User: This site on the acyl-CoA thioesterase from Amycolatopsis magusensis is a largely helical surface where acidic, basic and nonpolar side chains lie close together. How does a nanobody cover the nonpolar parts while accommodating the charges?

The target sequence: MGPVRLPLRVRYHECDPQGVVFNANYLAYFDMASFEFLGAVLGKPTGLSDYGVDFVVAESNVRYLRALRFDDEVVVTVRISHLGTTSMVLEFDLARGGETVATGTNRYVFVNEETLTKQAPPDELREKLVAYRTAQADPDPA

The starting nanobody: EVQLVESGGGVVQPGGSLRLSCVASRILSRIKVMAWYRQTPGNQRDWLATITSEGLTLYADSVKGRFTVSRDNAKNTVYLQMNSLRPEDTALYYCRDVEGDYWGQGTLVTVSS

Structure prediction before any mutation:
Amino acid sequence: MGPVRLPLRVRYHECDPQGVVFNANYLAYFDMASFEFLGAVLGKPTGLSDYGVDFVVAESNVRYLRALRFDDEVVVTVRISHLGTTSMVLEFDLARGGETVATGTNRYVFVNEETLTKQAPPDELREKLVAYRTAQADPDPA
Amino acid sequence: EVQLVESGGGVVQPGGSLRLSCVASRILSRIKVMAWYRQTPGNQRDWLATITSEGLTLYADSVKGRFTVSRDNAKNTVYLQMNSLRPEDTALYYCRDVEGDYWGQGTLVTVSS
């Protein structure tokens, strides 16, 4: 089982006057991909609510390797790179034609969905995230 | 520390079945995520199946529908039922306590005509 994938095509309004994707829009791509991730892992994009929690972005990092331009076809891949007691890091890879053009991470904090106070995910949710992280990881060396 | 001991490997004809066992030295209900892997010489270990203490099971595409993972907490044992075995299933099979990162020594399965 591989990482979760989101195919997308760069839209005109996502680009600056020189025709390359404006740097802030990579965070929007990460957000779109995070919902694809939740859909695949939890069965629906809103699946965290079944556990009484939500997650909020505490930190984002983006590394820009090659420019993306209007009408480029991109695949965003998403995997869990870290799972803490109340936090999770999603790692994103953006590829055009199989070549990585950007990478990044979002660190999320789990919160109670009603109070927005920090809260560990319930055991059932945490076990599911651990299981999917294991299934989506690269093979370990012997 | 957790000790894991795999057993049940052996030689079987194509299309045959085997059931592997993985006995844990700790109370299995406290080991939340267990997984099965296999390895051929010169290659990395391949993930096959995962089972959680809450009963979620996940399978690699290569074994889905042929292999079934289960657990029996009373016996501190995780099982891998392998059906419709093929020569490419020949490998050393390991169980793993995923979060503790403890591995068994492996049990050899050979599928030959």

Model: The nanobody's CDR2 loop runs along the target from Glu124 to Tyr132. CDR1 meets target Glu127 and Val130, while CDR3 reaches target Arg126, Val130 and Thr134. Numbering is sequential along each chain, not by an antibody scheme. All structures and binding effects here are computed, not measured. Each step is compared with the template, meaning the best design so far.

User: Relative to the template, is Arg96Ile a tighter or a looser binder?

Model: Neither; predicted affinity is about the same. Binder Arg96, in CDR3, only grazes target Thr134, and isoleucine finds no lasting partner. Binder Gln44 also loses its contact with target Pro139. Neither contact seems to matter much, and the template stays.

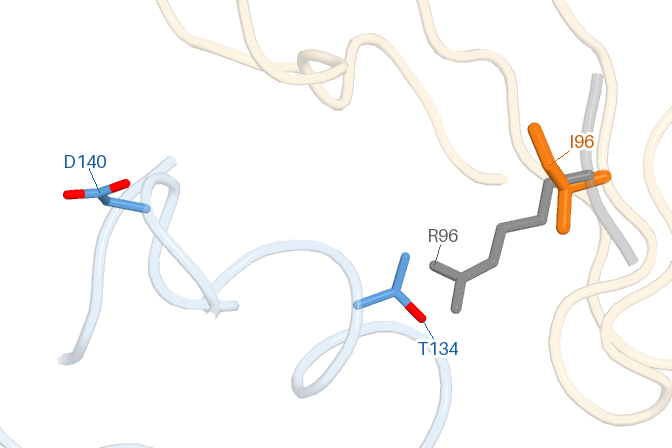
Arg96Ile near target Thr134 and Asp140, with the old side chain gray, the new one orange and target residues blue. The close-ups each come from a single predicted structure, whose polar contacts are dashed; the text goes by what most predictions agree on, which may be fewer bonds.

User: True or false: with Leu58Val, the nanobody no longer binds as well as the template.

Model: True, it is predicted to bind far less well. Binder Leu58, in CDR2, rests against target Ala131 and Tyr132, but with valine no reliable binding arrangement emerges. Valine is also nonpolar, yet shorter and branched nearer the backbone, so it may fail to reach this patch. Leucine stays.

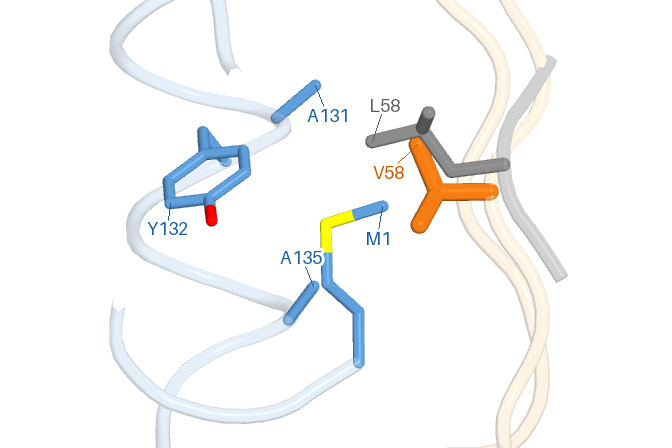
Leu58Val beside target Met1, Ala131, Tyr132 and Ala135.

User: Rate Thr50Ser + Leu58Val as positive, negative or null for affinity.

Model: Strongly negative, by prediction, so neither is kept. Both CDR2 residues originally touch target Ala131, with the leucine also meeting Tyr132, and the variant cannot be placed with confidence. Leu58Val is already very damaging alone, so the effect of removing threonine's methyl group is unknown.

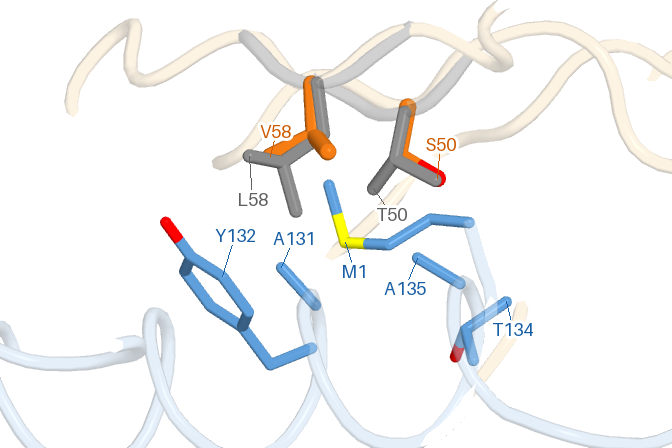
Thr50Ser + Leu58Val overlaid on the earlier pose, near target Ala131, Tyr132 and Thr134.

User: Give me a call on Ser53Ala: keep, cut or indifferent?

Model: Indifferent; modelled binding is flat. Binder Ser53, in CDR2, hydrogen-bonds to target Glu127 through both backbone and side chain. Alanine, lacking the hydroxyl, only brushes that glutamate, while binder Val33 gains contact with it. The bonds may be worth little in competition with water, or the new contact may compensate. The template keeps serine.

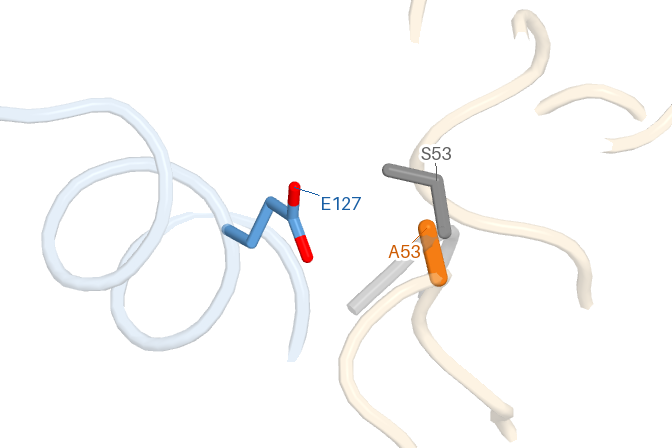
Ser53Ala next to target Glu127.

User: Evaluate Leu58Met: better binder, worse binder or equivalent?

Model: A worse binder, as computed. Methionine retains leucine's contacts with target Ala131 and Tyr132 and adds target Met1, so the contacts alone do not explain the loss. Taken with valine, it suggests that this patch suits leucine's shape better than a shorter or a more flexible side chain. The change is dropped.

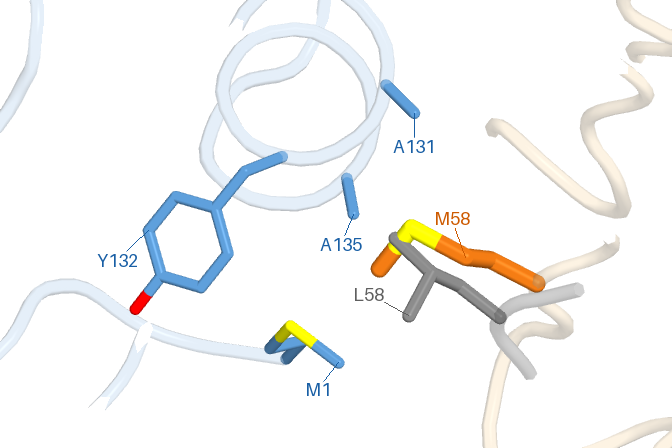
Leu58Met among target Met1, Ala131, Tyr132 and Ala135.

User: Would Ser53Arg outcompete the template for the target?

Model: Plausibly not; the predictions have them evenly matched. Arginine keeps serine's backbone hydrogen bond to target Glu127 and forms salt bridges with target Asp123 and Glu127. Binder Val33 gains contact with that glutamate, while binder Glu54 loses its backbone bond to it. Exposed salt bridges may barely repay the cost of displacing water and ordering a long side chain. The template is unchanged.

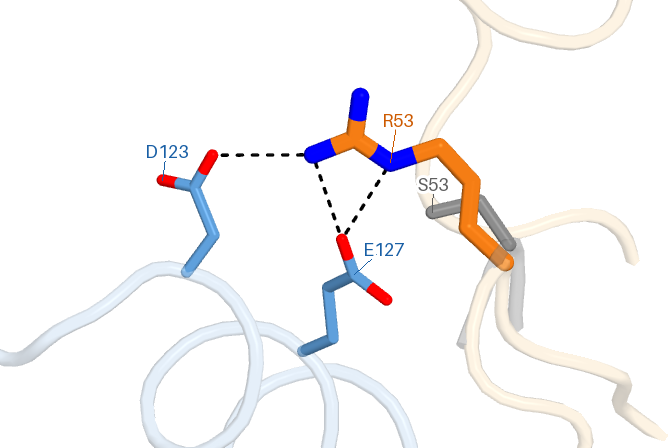
Ser53Arg with target Asp123 and Glu127.

User: Is Lys32Asp tighter or looser than the template?

Model: Far looser, in the prediction. Binder Lys32, in CDR1, lies against target Glu127, and the aspartate variant has no dependable placement. A long, positive side chain becomes a short, negative one beside an acid, so repulsion and lost reach are both plausible causes. Lysine stays.

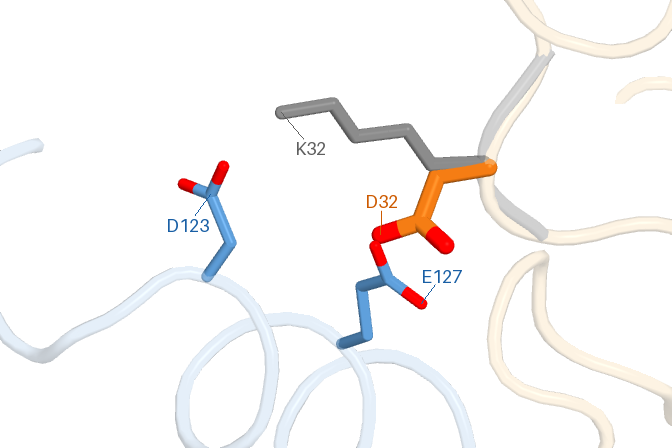
Lys32Asp superimposed on the earlier pose, near target Asp123 and Glu127.

User: True or false: Thr52Arg + Leu58Val binds less well than the template.

Model: True, and by a wide predicted margin. In the template's CDR2, Thr52 touches target Glu127 and Leu58 covers target Ala131 and Tyr132. The variant gives no trustworthy complex. Valine could account for that by itself, so this says little about the arginine. Neither carries forward.

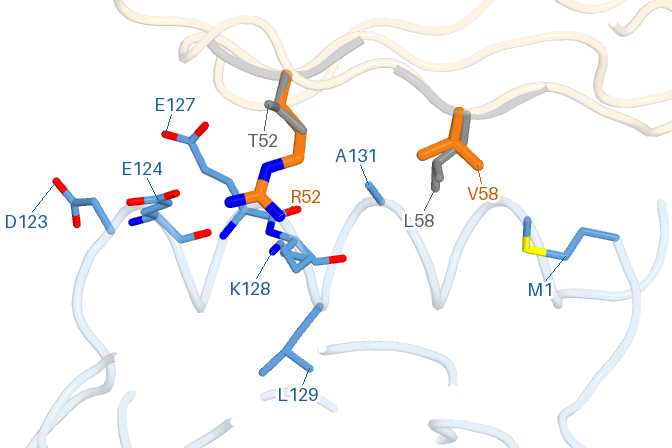
Thr52Arg + Leu58Val laid onto the earlier pose, with target Glu127, Lys128 and Ala131.

User: How does Thr52Arg + Leu56His rate for affinity: positive, negative or null?

Model: The expected effect is strongly negative. These CDR2 positions originally meet target Glu127 and Lys128, respectively, and after the changes the binding geometry is uncertain. Arginine may crowd a space that fits threonine, or histidine may be a poor substitute for nonpolar leucine. Neither is tested alone, and both are dropped.

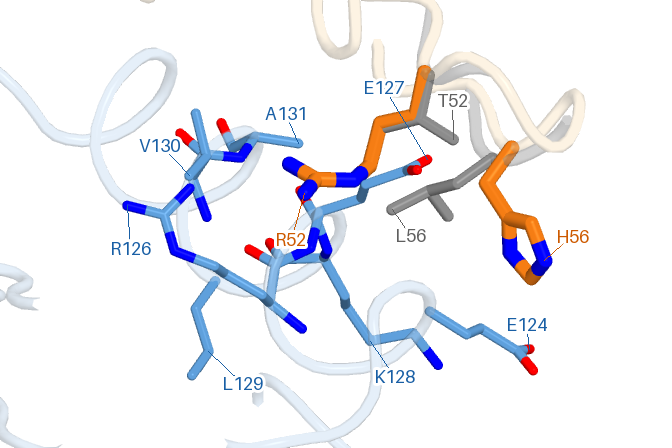
Thr52Arg + Leu56His overlaid on the earlier pose, near target Glu124, Glu127 and Lys128.

User: Keep, cut or indifferent on Arg30Glu + Glu54Asn?

Model: Keep; predicted binding improves, and the pair enters the template. Binder Glu54, in CDR2, holds a negative charge close to target Glu127. Neutral asparagine preserves the contact with target Glu124 and the backbone bond to Glu127, and adds a side-chain hydrogen bond to the latter. Binder position 30, in CDR1, has no steady contact before or after. Relief of repulsion at position 54 is the likelier explanation, but the step does not separate the changes.

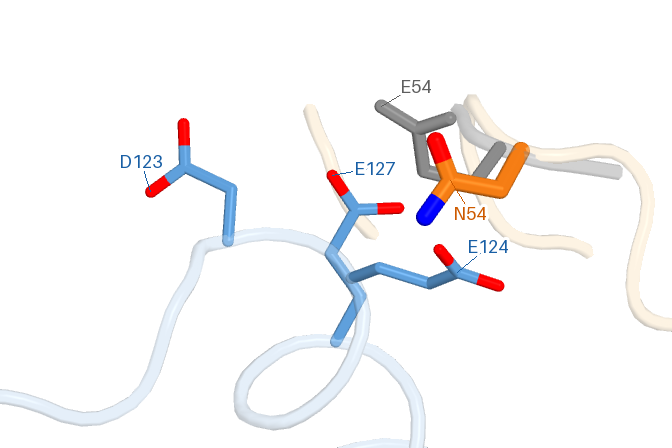
Glu54Asn beside target Asp123, Glu124 and Glu127.

User: Against this new template, is Glu99Phe better, worse or equivalent?

Model: A far worse binder, as modelled. Binder Glu99, in CDR3, forms a salt bridge with target Arg126 and leans on target Val130. Phenylalanine keeps only the valine contact. Binder Ser53 and Asn54 also lose their backbone bonds to target Glu127, and binder Val98 leaves target Thr134. The salt bridge may therefore position the wider interface. Glutamate stays.

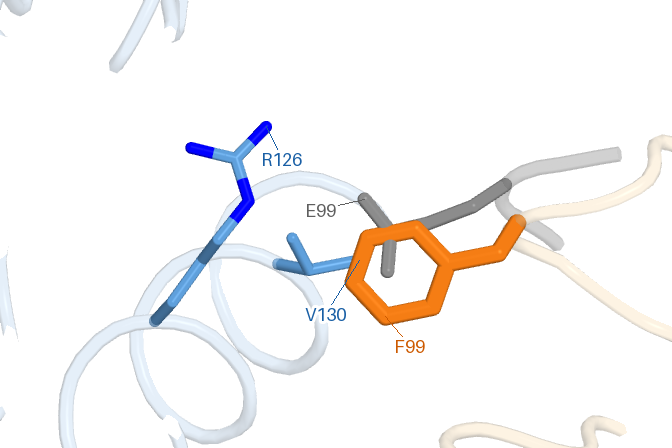
Glu99Phe with target Arg126 and Val130.

User: Would Leu58Val, made on the current template, outcompete it?

Model: No, it is expected to lose heavily. Leucine's contacts with target Ala131 and Tyr132 again give way to an unresolved binding mode. The improvement elsewhere apparently does not ease the need for leucine, which remains.

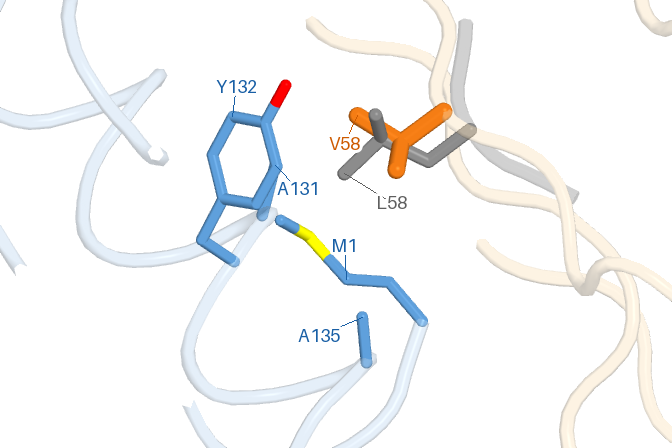
Leu58Val near target Met1, Ala131, Tyr132 and Ala135.

User: Does Val33Ala + Asn54Arg make a tighter or a looser binder?

Model: A much looser one, by prediction. Binder Val33, in CDR1, sits against target Glu127 and Val130, while binder Asn54 touches target Glu124 and hydrogen-bonds to Glu127. No convincing complex is found for the variant. Alanine may leave a gap, or arginine may fit poorly despite its complementary charge. The blame cannot be divided, and neither is kept.

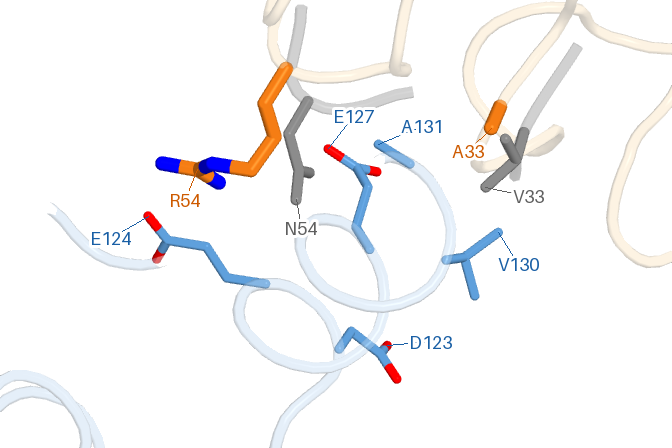
Val33Ala + Asn54Arg with target Glu124, Glu127 and Val130.

User: True or false: Leu56Pro weakens binding relative to the template.

Model: True, computed binding is weaker. Proline touches target Lys128 as leucine does, but binder Ser53 loses a hydrogen bond to target Glu127, while binder Asn54 settles against that glutamate. Proline restricts the backbone and may distort CDR2 enough to shift its neighbours. The template stands.

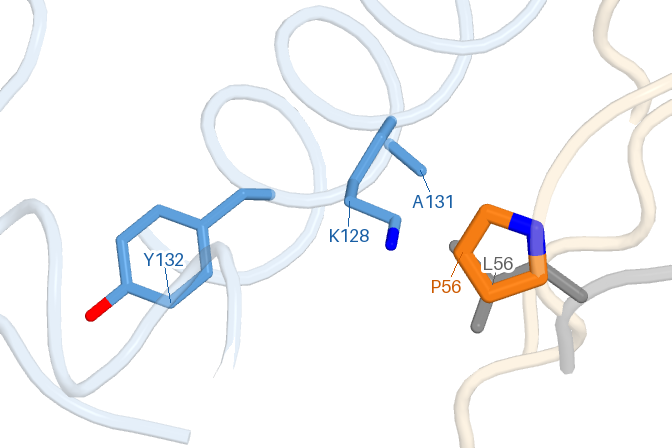
Leu56Pro beside target Lys128, Ala131 and Tyr132.

User: Rate Val33Gln: positive, negative or null?

Model: Strongly negative for predicted affinity. Valine fits against target Glu127 and Val130, whereas glutamine leaves the nanobody without a credible placement. A longer, polar side chain probably suits this close contact poorly, so valine stays.

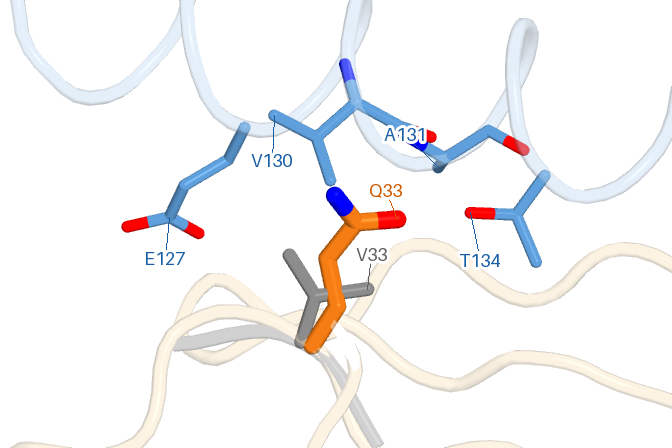
Val33Gln superimposed on the earlier pose, with target Glu127, Val130, Ala131 and Thr134.

User: What is the call on Leu56Phe: keep, cut or indifferent?

Model: Keep; modelled binding improves. Leucine meets only target Lys128, while phenylalanine extends to target Ala131 and Tyr132, the patch that binder Leu58 also covers. The broad ring plausibly buries more nonpolar surface without proline's backbone constraint. Binder Asn54 meanwhile trades its backbone bond to target Glu127 for a hydrogen bond to target Glu124. Phe56 joins the template.

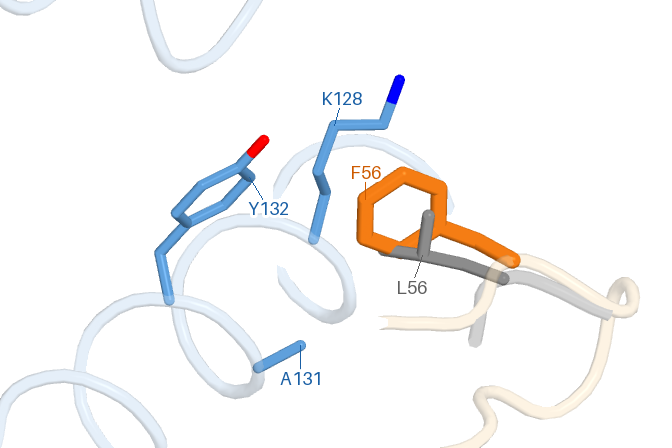
Leu56Phe with target Lys128, Ala131 and Tyr132.

User: Evaluate Asn54Phe: better binder, worse binder or equivalent?

Model: A better binder, by prediction, and it becomes the template. Asparagine's hydrogen bond to target Glu124 is replaced by a ring resting against the same residue. Glutamate has nonpolar carbons behind its charged tip, and covering them may be worth more than an exposed hydrogen bond. Like asparagine, phenylalanine avoids the original negative charge.

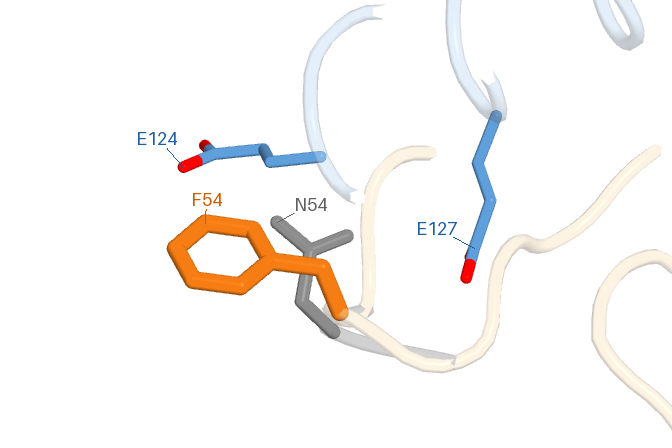
Asn54Phe next to target Glu124 and Glu127.

User: Which design is best overall?

Model: The one carrying Arg30Glu + Glu54Phe + Leu56Phe relative to the start. It is predicted to bind far better than the starting nanobody, with a confidently modelled interface.

Its sequence: EVQLVESGGGVVQPGGSLRLSCVASRILSEIKVMAWYRQTPGNQRDWLATITSFGFTLYADSVKGRFTVSRDNAKNTVYLQMNSLRPEDTALYYCRDVEGDYWGQGTLVTVSS

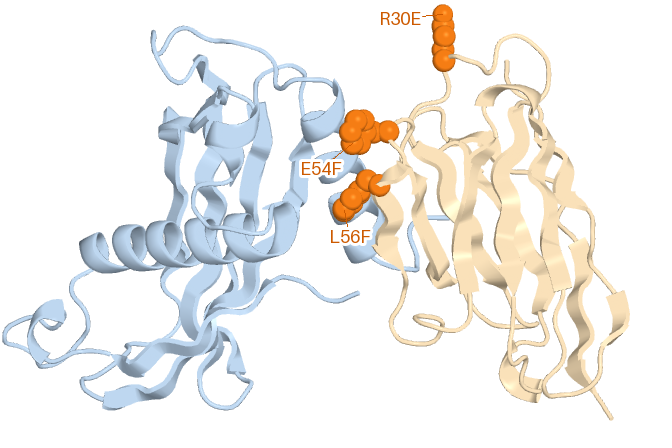
The whole final complex, with the target pale blue, the binder pale orange and the side chains that differ from the start as orange spheres.

User: What does this target want from a binder?

Model: The predictions favor nonpolar cover over target Lys128, Ala131 and Tyr132, supplied by an aromatic ring at binder position 56 and leucine at 58. Beside target Glu124, they favor an uncharged residue at binder position 54, with phenylalanine the best of those tried. They also favor keeping the binder's compact Val33 against target Val130, its positive Lys32 beside target Glu127, and its negative Glu99 paired with target Arg126. Binder positions 53 and 96 tolerate the replacements tried, without gain.

The changes to avoid in the binder, on these predictions, are valine or methionine at 58, proline at 56, glutamine at 33, aspartate at 32, and trading the salt bridge at 99 for a ring. Arginine at 52 and an acid at 54 are also suspect, though that evidence comes from paired changes.